# Mutations in a nanobody designed against arsenate reductase

The target is an arsenate reductase from Alteromonadaceae: MSTAVFYHNPKCSKSRQILAFVREQVEEVKVIEYIKNPRSKLELEDIYKKLDILSTHQMIRDQEDEFSKAGLSETSKDDDVLAAIAKYPRLLERPIVVYKNRAAIGRNLDHVVALLLN

The starting binder is a nanobody of 120 residues: QVQLVESGGGLVQAGGSLRLSCAASGFTGTVEISAWYRQAPGKQRELVAAITGRDVLLYADFVKGRFTISRGNAKNTVYLQMNSLSVEDTAVYYCATFEVLASGPTFGYWGQGTQVTVSS

Predicted structure:
């Protein structure tokens, strides 16, 4: 049996929709409310590696006020972006699903299905 | 309301082929995923193949190129072409769809299943 880890914001409708889907697919889902329980930079680095995305700019919500408060720009380095998310959890794109040492950003259901198939 | 009807199952010898069909009706939102699952006796249901609303095709590793998921012209029918069948493919095959309404949760709908039996 494999456990999915789900980084959840219950105030986000997409996060709720994808959580319901993931719970239908796997027996055990560990839900982490990352706003209430902020993730460390080390954990965020681990998530980034598992996402296998081109840059941390794909995992950050750059429309939030915290983006500018953290001093970030579109040219910020990955290390600075991850540090900013650790300080301002609202910056994390959501939901994120981790399964079998891989992860996907659940804004697109296609990516979640691909994650769970393998 | 929402109805999913599978057909095309049956008994086939190993190495043979079957084509499963899933006819779907009654959706009011956007169908995000159409999928085939299977469940063998005493095992958990497992995802076999999916086709997304963006026509991305996804397959479980055990498929190994033997199965093809596709959508009919009206996009209310989903097919699973199964070739090179082996005894390990014996299961009840379920069609499922996941519909997203404009606002609200994702809904999953399931068919009753169609039996596929592969004899050696």

The site is mostly helical. One stretch of the target contributes Gln17, Ala20, Phe21, Glu24 and Gln25, and another contributes Leu109, Asp110, Val113, Ala114 and Leu117. The loop residues Met1, Glu27, Asn108 and Asn118 complete it.

Residues are numbered sequentially along each chain, with no antibody numbering scheme, and the nanobody's three binding loops are called CDR1, CDR2 and CDR3. Every structure and binding outcome here comes from computation, not experiment. Each variant is made from the running best and compared with it. That role falls first to the starting design, which has no reliable modelled position on the target.

## R54D

R54D reverses a charge in CDR2. Without a settled starting pose, Arg54 has no contacts that can be assigned. Predicted affinity is diminished versus the running best. The variant cannot be placed reliably either, so contacts do not explain the loss.

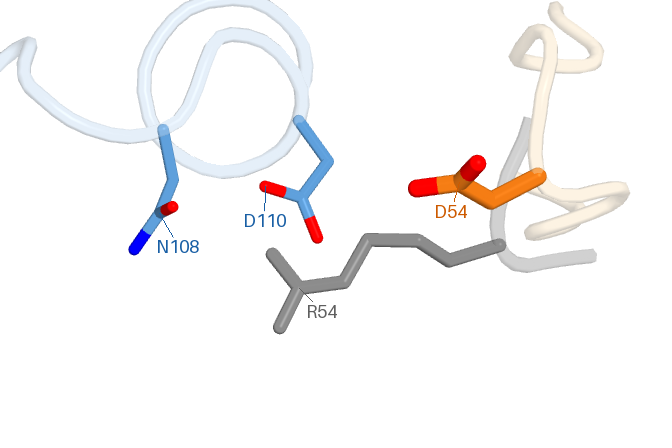
R54D is shown near target Asn108 and Asp110, with the old side chain in gray, the new one in orange and the target's residues in blue. Here and below, any dashes link polar atoms that lie close in one sampled model; the text counts only contacts that most of the models share.

## T52H

T52H puts an imidazole ring in place of the small CDR2 residue Thr52, whose partners are likewise undefined. The variant's predicted binding underperforms the running best. Its pose remains uncertain, leaving the cause open, and the starting design is retained.

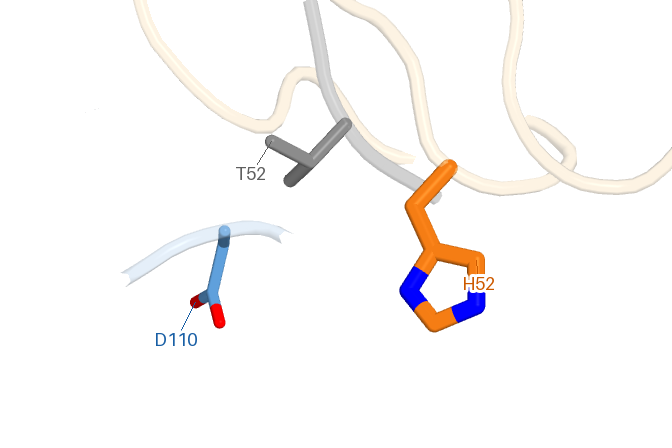
T52H is shown with target Asp110.

## Y59H

Y59H exchanges Tyr59 of CDR2, also without assignable contacts, for a smaller ring. The mutation appears to improve modelled binding, and this variant becomes the running best. The nanobody now takes a defined pose, in which His59 grazes target Leu117 and Asn118. Such light contact does not account for the gain.

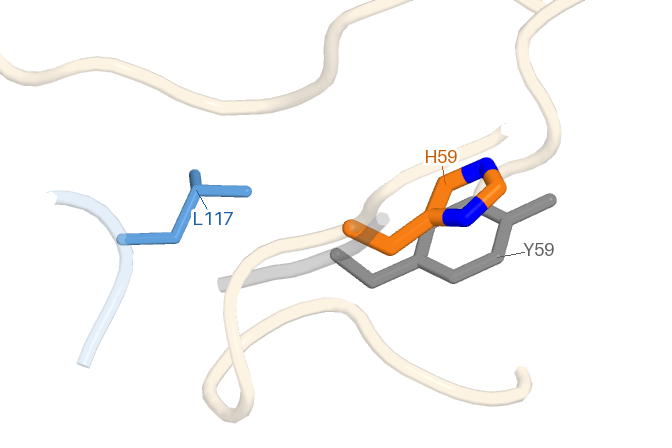
Y59H is shown with target Leu117.

## A50V

A50V adds two methyl groups to Ala50, a CDR2 residue that just reaches target Val113. With this mutation, affinity is expected to fall sharply. The complex no longer has a dependable pose, which suggests that there is too little room here for a branched side chain.

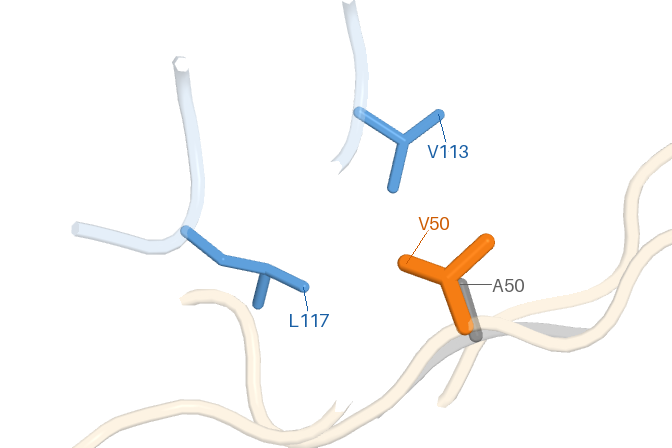
The A50V variant is laid onto the earlier design's pose, beside target Val113 and Leu117.

## G108D

G108D introduces a carboxylate in CDR3, where Gly108 lightly touches target Glu24. Predicted affinity is greatly diminished versus the running best. No reliable pose emerges, but repulsion between the new aspartate and that glutamate is a plausible cause.

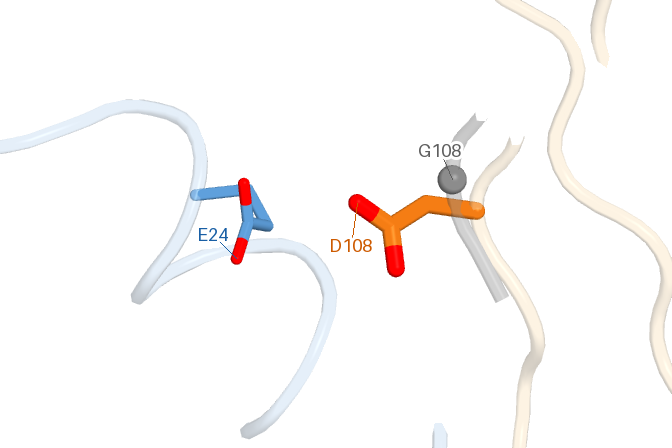
G108D is shown with target Glu24.

## L58F

L58F enlarges Leu58 of CDR2, which rests against target Val113 and Ala114. In computed binding, the variant falls far short of the running best. Its placement becomes uncertain. Both side chains are hydrophobic, so the likely problem is shape: a rigid ring may not fit where leucine does.

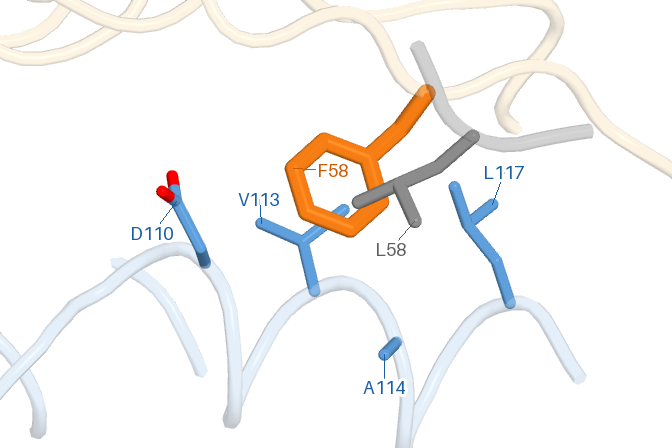
L58F is shown with target Asp110, Val113, Ala114 and Leu117.

## G108F

G108F replaces the binder's Gly108, with its faint contact to target Glu24, by a large aromatic residue. The mutation appears to improve predicted binding greatly, and it joins Y59H in the running best.

Phe108 packs against target Phe21 and Glu24. Nearby, hydrogen bonds are lost from the binder's Gly104 backbone to target Gln17 and from its Thr106 to the Gln17 backbone, and Thr106 packs against that glutamine instead. The nonpolar surface buried by the new ring probably outweighs these losses.

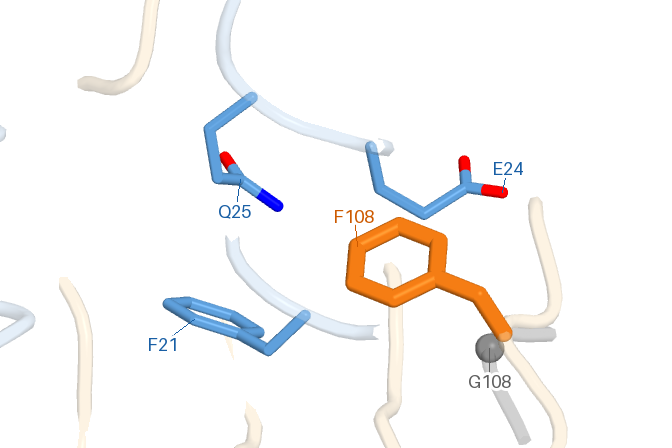
G108F is shown with target Phe21, Glu24 and Gln25.

## H59Y

H59Y restores the original tyrosine in CDR2, where His59 now skims only target Leu117. With this reversal, affinity is expected to stay about the same. Tyr59 makes the same slight contact, and the binder's Phe98 gains packing against target Leu109. Histidine's earlier advantage may matter less once Phe108 is present. The running best keeps His59.

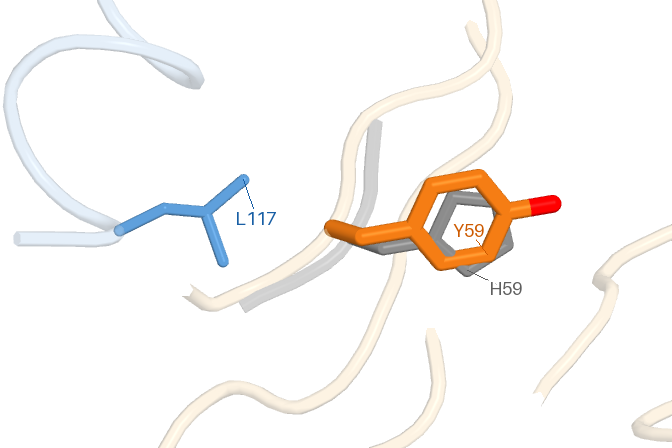
H59Y is shown with target Leu117.

## E32S

E32S shortens and neutralizes Glu32 of CDR1, which brushes target Gln17 and Leu109. Computed affinity is diminished relative to the running best. Ser32 keeps only the light touch on Leu109, while the binder's Trp110 gains a hydrogen bond to target Glu24. The longer side chain may be useful, but these contacts do not clearly explain the decline.

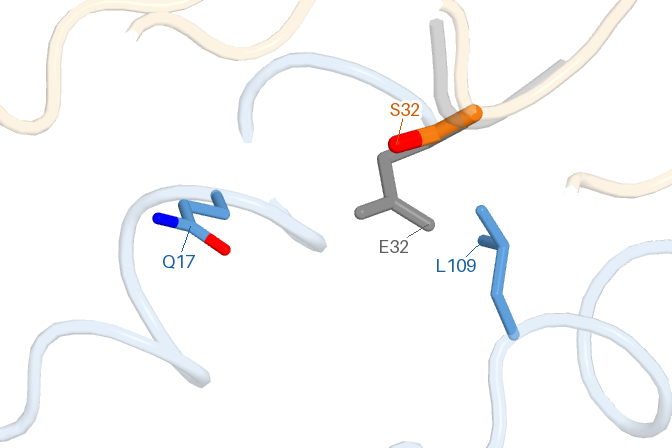
E32S is shown with target Gln17 and Leu109.

## T52R

T52R places a long, positively charged side chain in CDR2. In the running best, Thr52 lies against target Asp110 and forms a hydrogen bond with it. The variant's predicted binding underperforms the running best by a wide margin.

The defined pose is lost. Although arginine can pair with aspartate, it probably cannot fit a spacing that suits threonine. The earlier result with histidine, also bulkier than threonine, agrees with this reading.

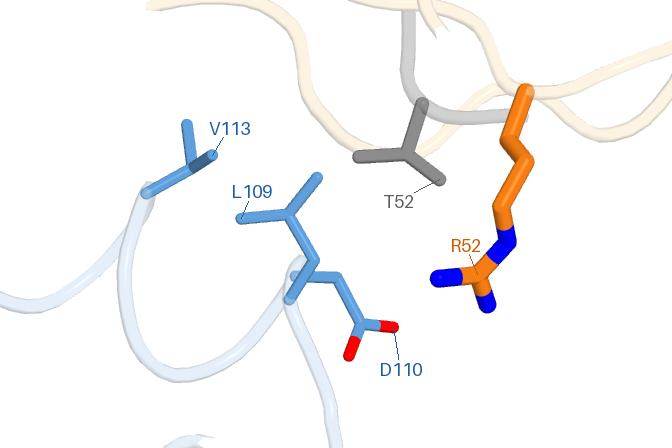
T52R is shown with target Leu109, Asp110 and Val113.

## I33L

I33L moves a side-chain branch in CDR1, where Ile33 sits against target Phe21, Leu109 and Val113. The mutation appears to improve modelled binding and is carried forward with Y59H and G108F. Leu33 touches the same residues, so the gain does not come from a new partner. Branching farther from the backbone may let it fit this hydrophobic patch more comfortably.

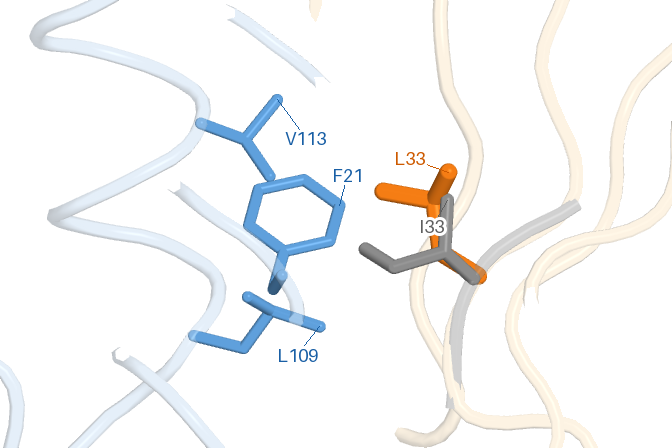
I33L is shown with target Phe21, Leu109 and Val113.

## F98W

F98W expands the ring system of Phe98, a CDR3 residue in contact with target Phe21. Predicted affinity holds roughly steady, and the running best keeps Phe98. Trp98 reaches target Gln17, Ile18 and Leu109 as well as Phe21. The binder's Gly104 regains its backbone hydrogen bond to target Gln17, while its Val100 loses packing there. These changes may offset one another, so a wider reach need not bring an advantage.

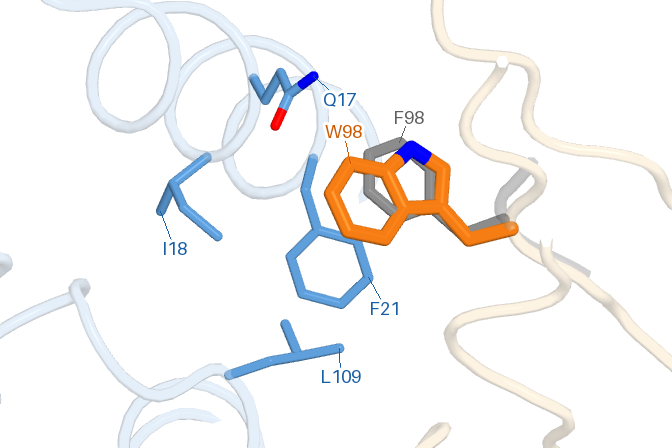
F98W is shown with target Gln17, Ile18, Phe21 and Leu109.

## F108N

F108N substitutes a small polar amide for the CDR3 ring that lies against target Phe21 and Glu24. Predicted affinity is greatly diminished versus the running best. Asn108 makes only glancing contact with target Phe21, Glu24 and Gln25. Together with glycine and aspartate at this position, it supports the inference that a large nonpolar surface is what helps.

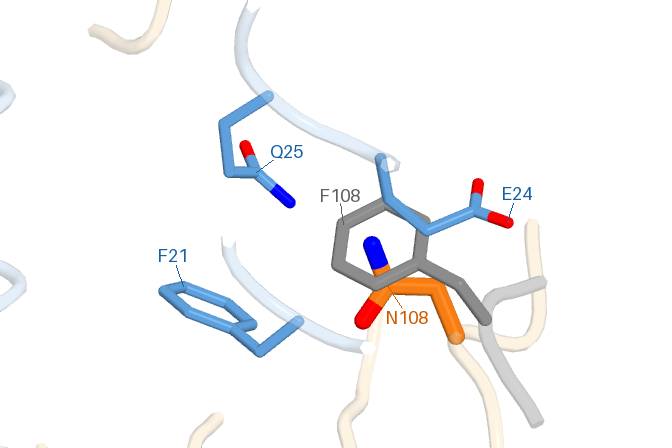
F108N is shown with target Phe21, Glu24 and Gln25.

## V100W

V100W puts a bulky indole in place of Val100, which leans on target Gln17 from CDR3. The variant's computed binding trails the running best. Trp100 retains the contact with Gln17 and adds target Ile18, so lost packing is not an evident cause. Accommodating the large ring may strain the loop.

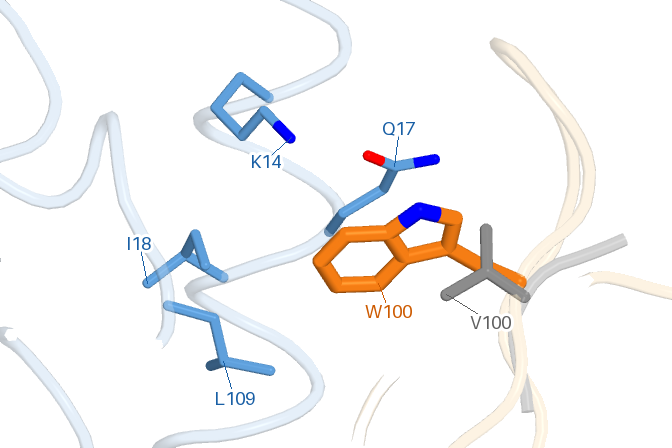
V100W is shown with target Lys14, Gln17, Ile18 and Leu109.

## F98S

F98S exchanges the binder's Phe98, packed against target Phe21, for a small polar residue. The mutation appears to impair predicted binding severely. Ser98 has no persistent contact with the target, although the binder's Leu58 picks up packing against target Ala114. Since phenylalanine and tryptophan perform similarly, this position probably needs a large side chain that covers Phe21.

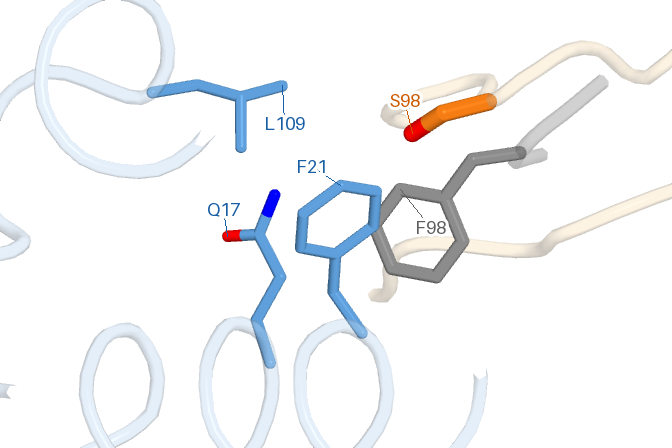
F98S is shown with target Gln17, Phe21 and Leu109.

## A50L

A50L extends Ala50 of CDR2, whose methyl group only grazes target Val113. With leucine here, affinity is expected to drop steeply. As with valine, the nanobody cannot be placed with confidence. The two results suggest that alanine's light contact does not signal spare room.

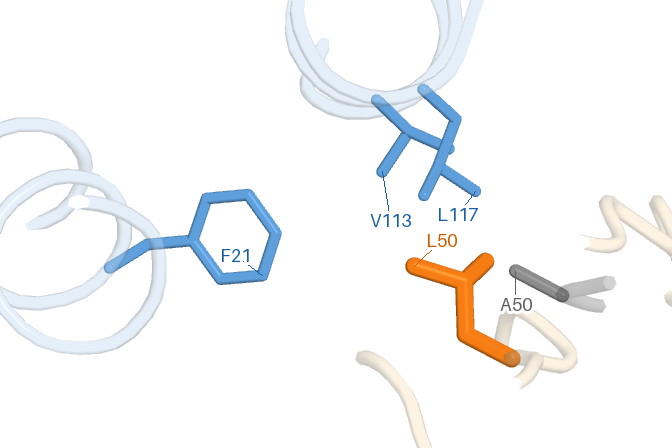
A50L is shown with target Phe21, Val113 and Leu117.

## T106L

T106L replaces Thr106 of CDR3, which rests on target Gln17, with a larger, wholly nonpolar side chain. Modelled affinity is greatly diminished versus the running best. Leu106 packs against both Gln17 and Ala20 of the target, so its contacts do not explain the loss. Threonine's hydroxyl or compact shape may help maintain the loop's conformation.

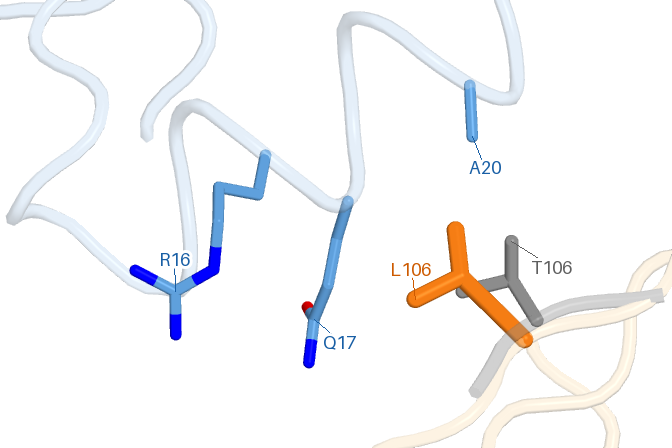
T106L is shown with target Arg16, Gln17 and Ala20.

## The design with I33L, Y59H and G108F

The best design overall carries I33L, Y59H and G108F: QVQLVESGGGLVQAGGSLRLSCAASGFTGTVELSAWYRQAPGKQRELVAAITGRDVLLHADFVKGRFTISRGNAKNTVYLQMNSLSVEDTAVYYCATFEVLASGPTFFYWGQGTQVTVSS

Its predicted binding is far better than that of the starting design, and its interface is modelled with confidence.

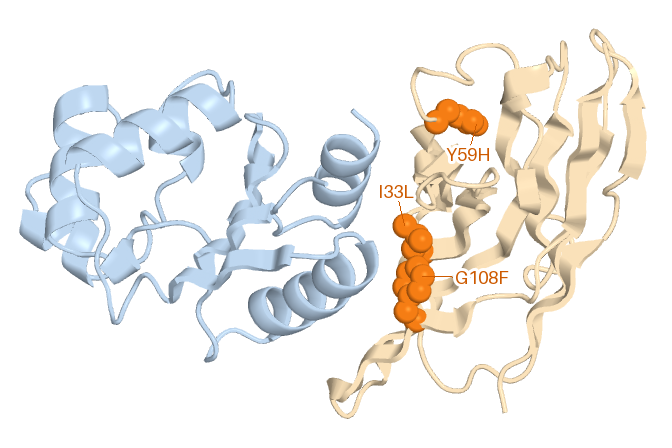
The whole final complex is shown with the target in pale blue, the binder in pale orange and the side chains that differ from the start as orange spheres.

## What this target wants from a binder

The predictions favor hydrophobic coverage of target Phe21 and its neighbors. On the binder, leucine at position 33 spans target Phe21, Leu109 and Val113, and is preferred to isoleucine. Phenylalanine or tryptophan serves at position 98, and phenylalanine at position 108 covers target Phe21 and Glu24. Small polar residues at either aromatic position are strongly disfavored.

Around this center, the predictions favor side chains of modest size. The binder's Thr52 supplies a hydrogen bond to target Asp110, against which its Val56 and Leu58 also pack, with Leu58 extending to target Val113. Val100 and Thr106 of CDR3 rest on target Gln17. In the framework, Tyr37 forms a hydrogen bond with target Gln25 and Leu47 meets target Leu117, although no variant tests these two or Val56.

The changes to avoid, by these predictions, are added bulk at binder positions 50, 52, 58, 100 and 106, aspartate at 108, and serine in place of Glu32. Aspartate at 54 is also disfavored, though it is tested only in the starting design. Position 59 accepts histidine or tyrosine once Phe108 is present. Touching more of the target is not enough to raise predicted affinity: among these variants, extra bulk helps only where a ring replaces glycine beside target Phe21.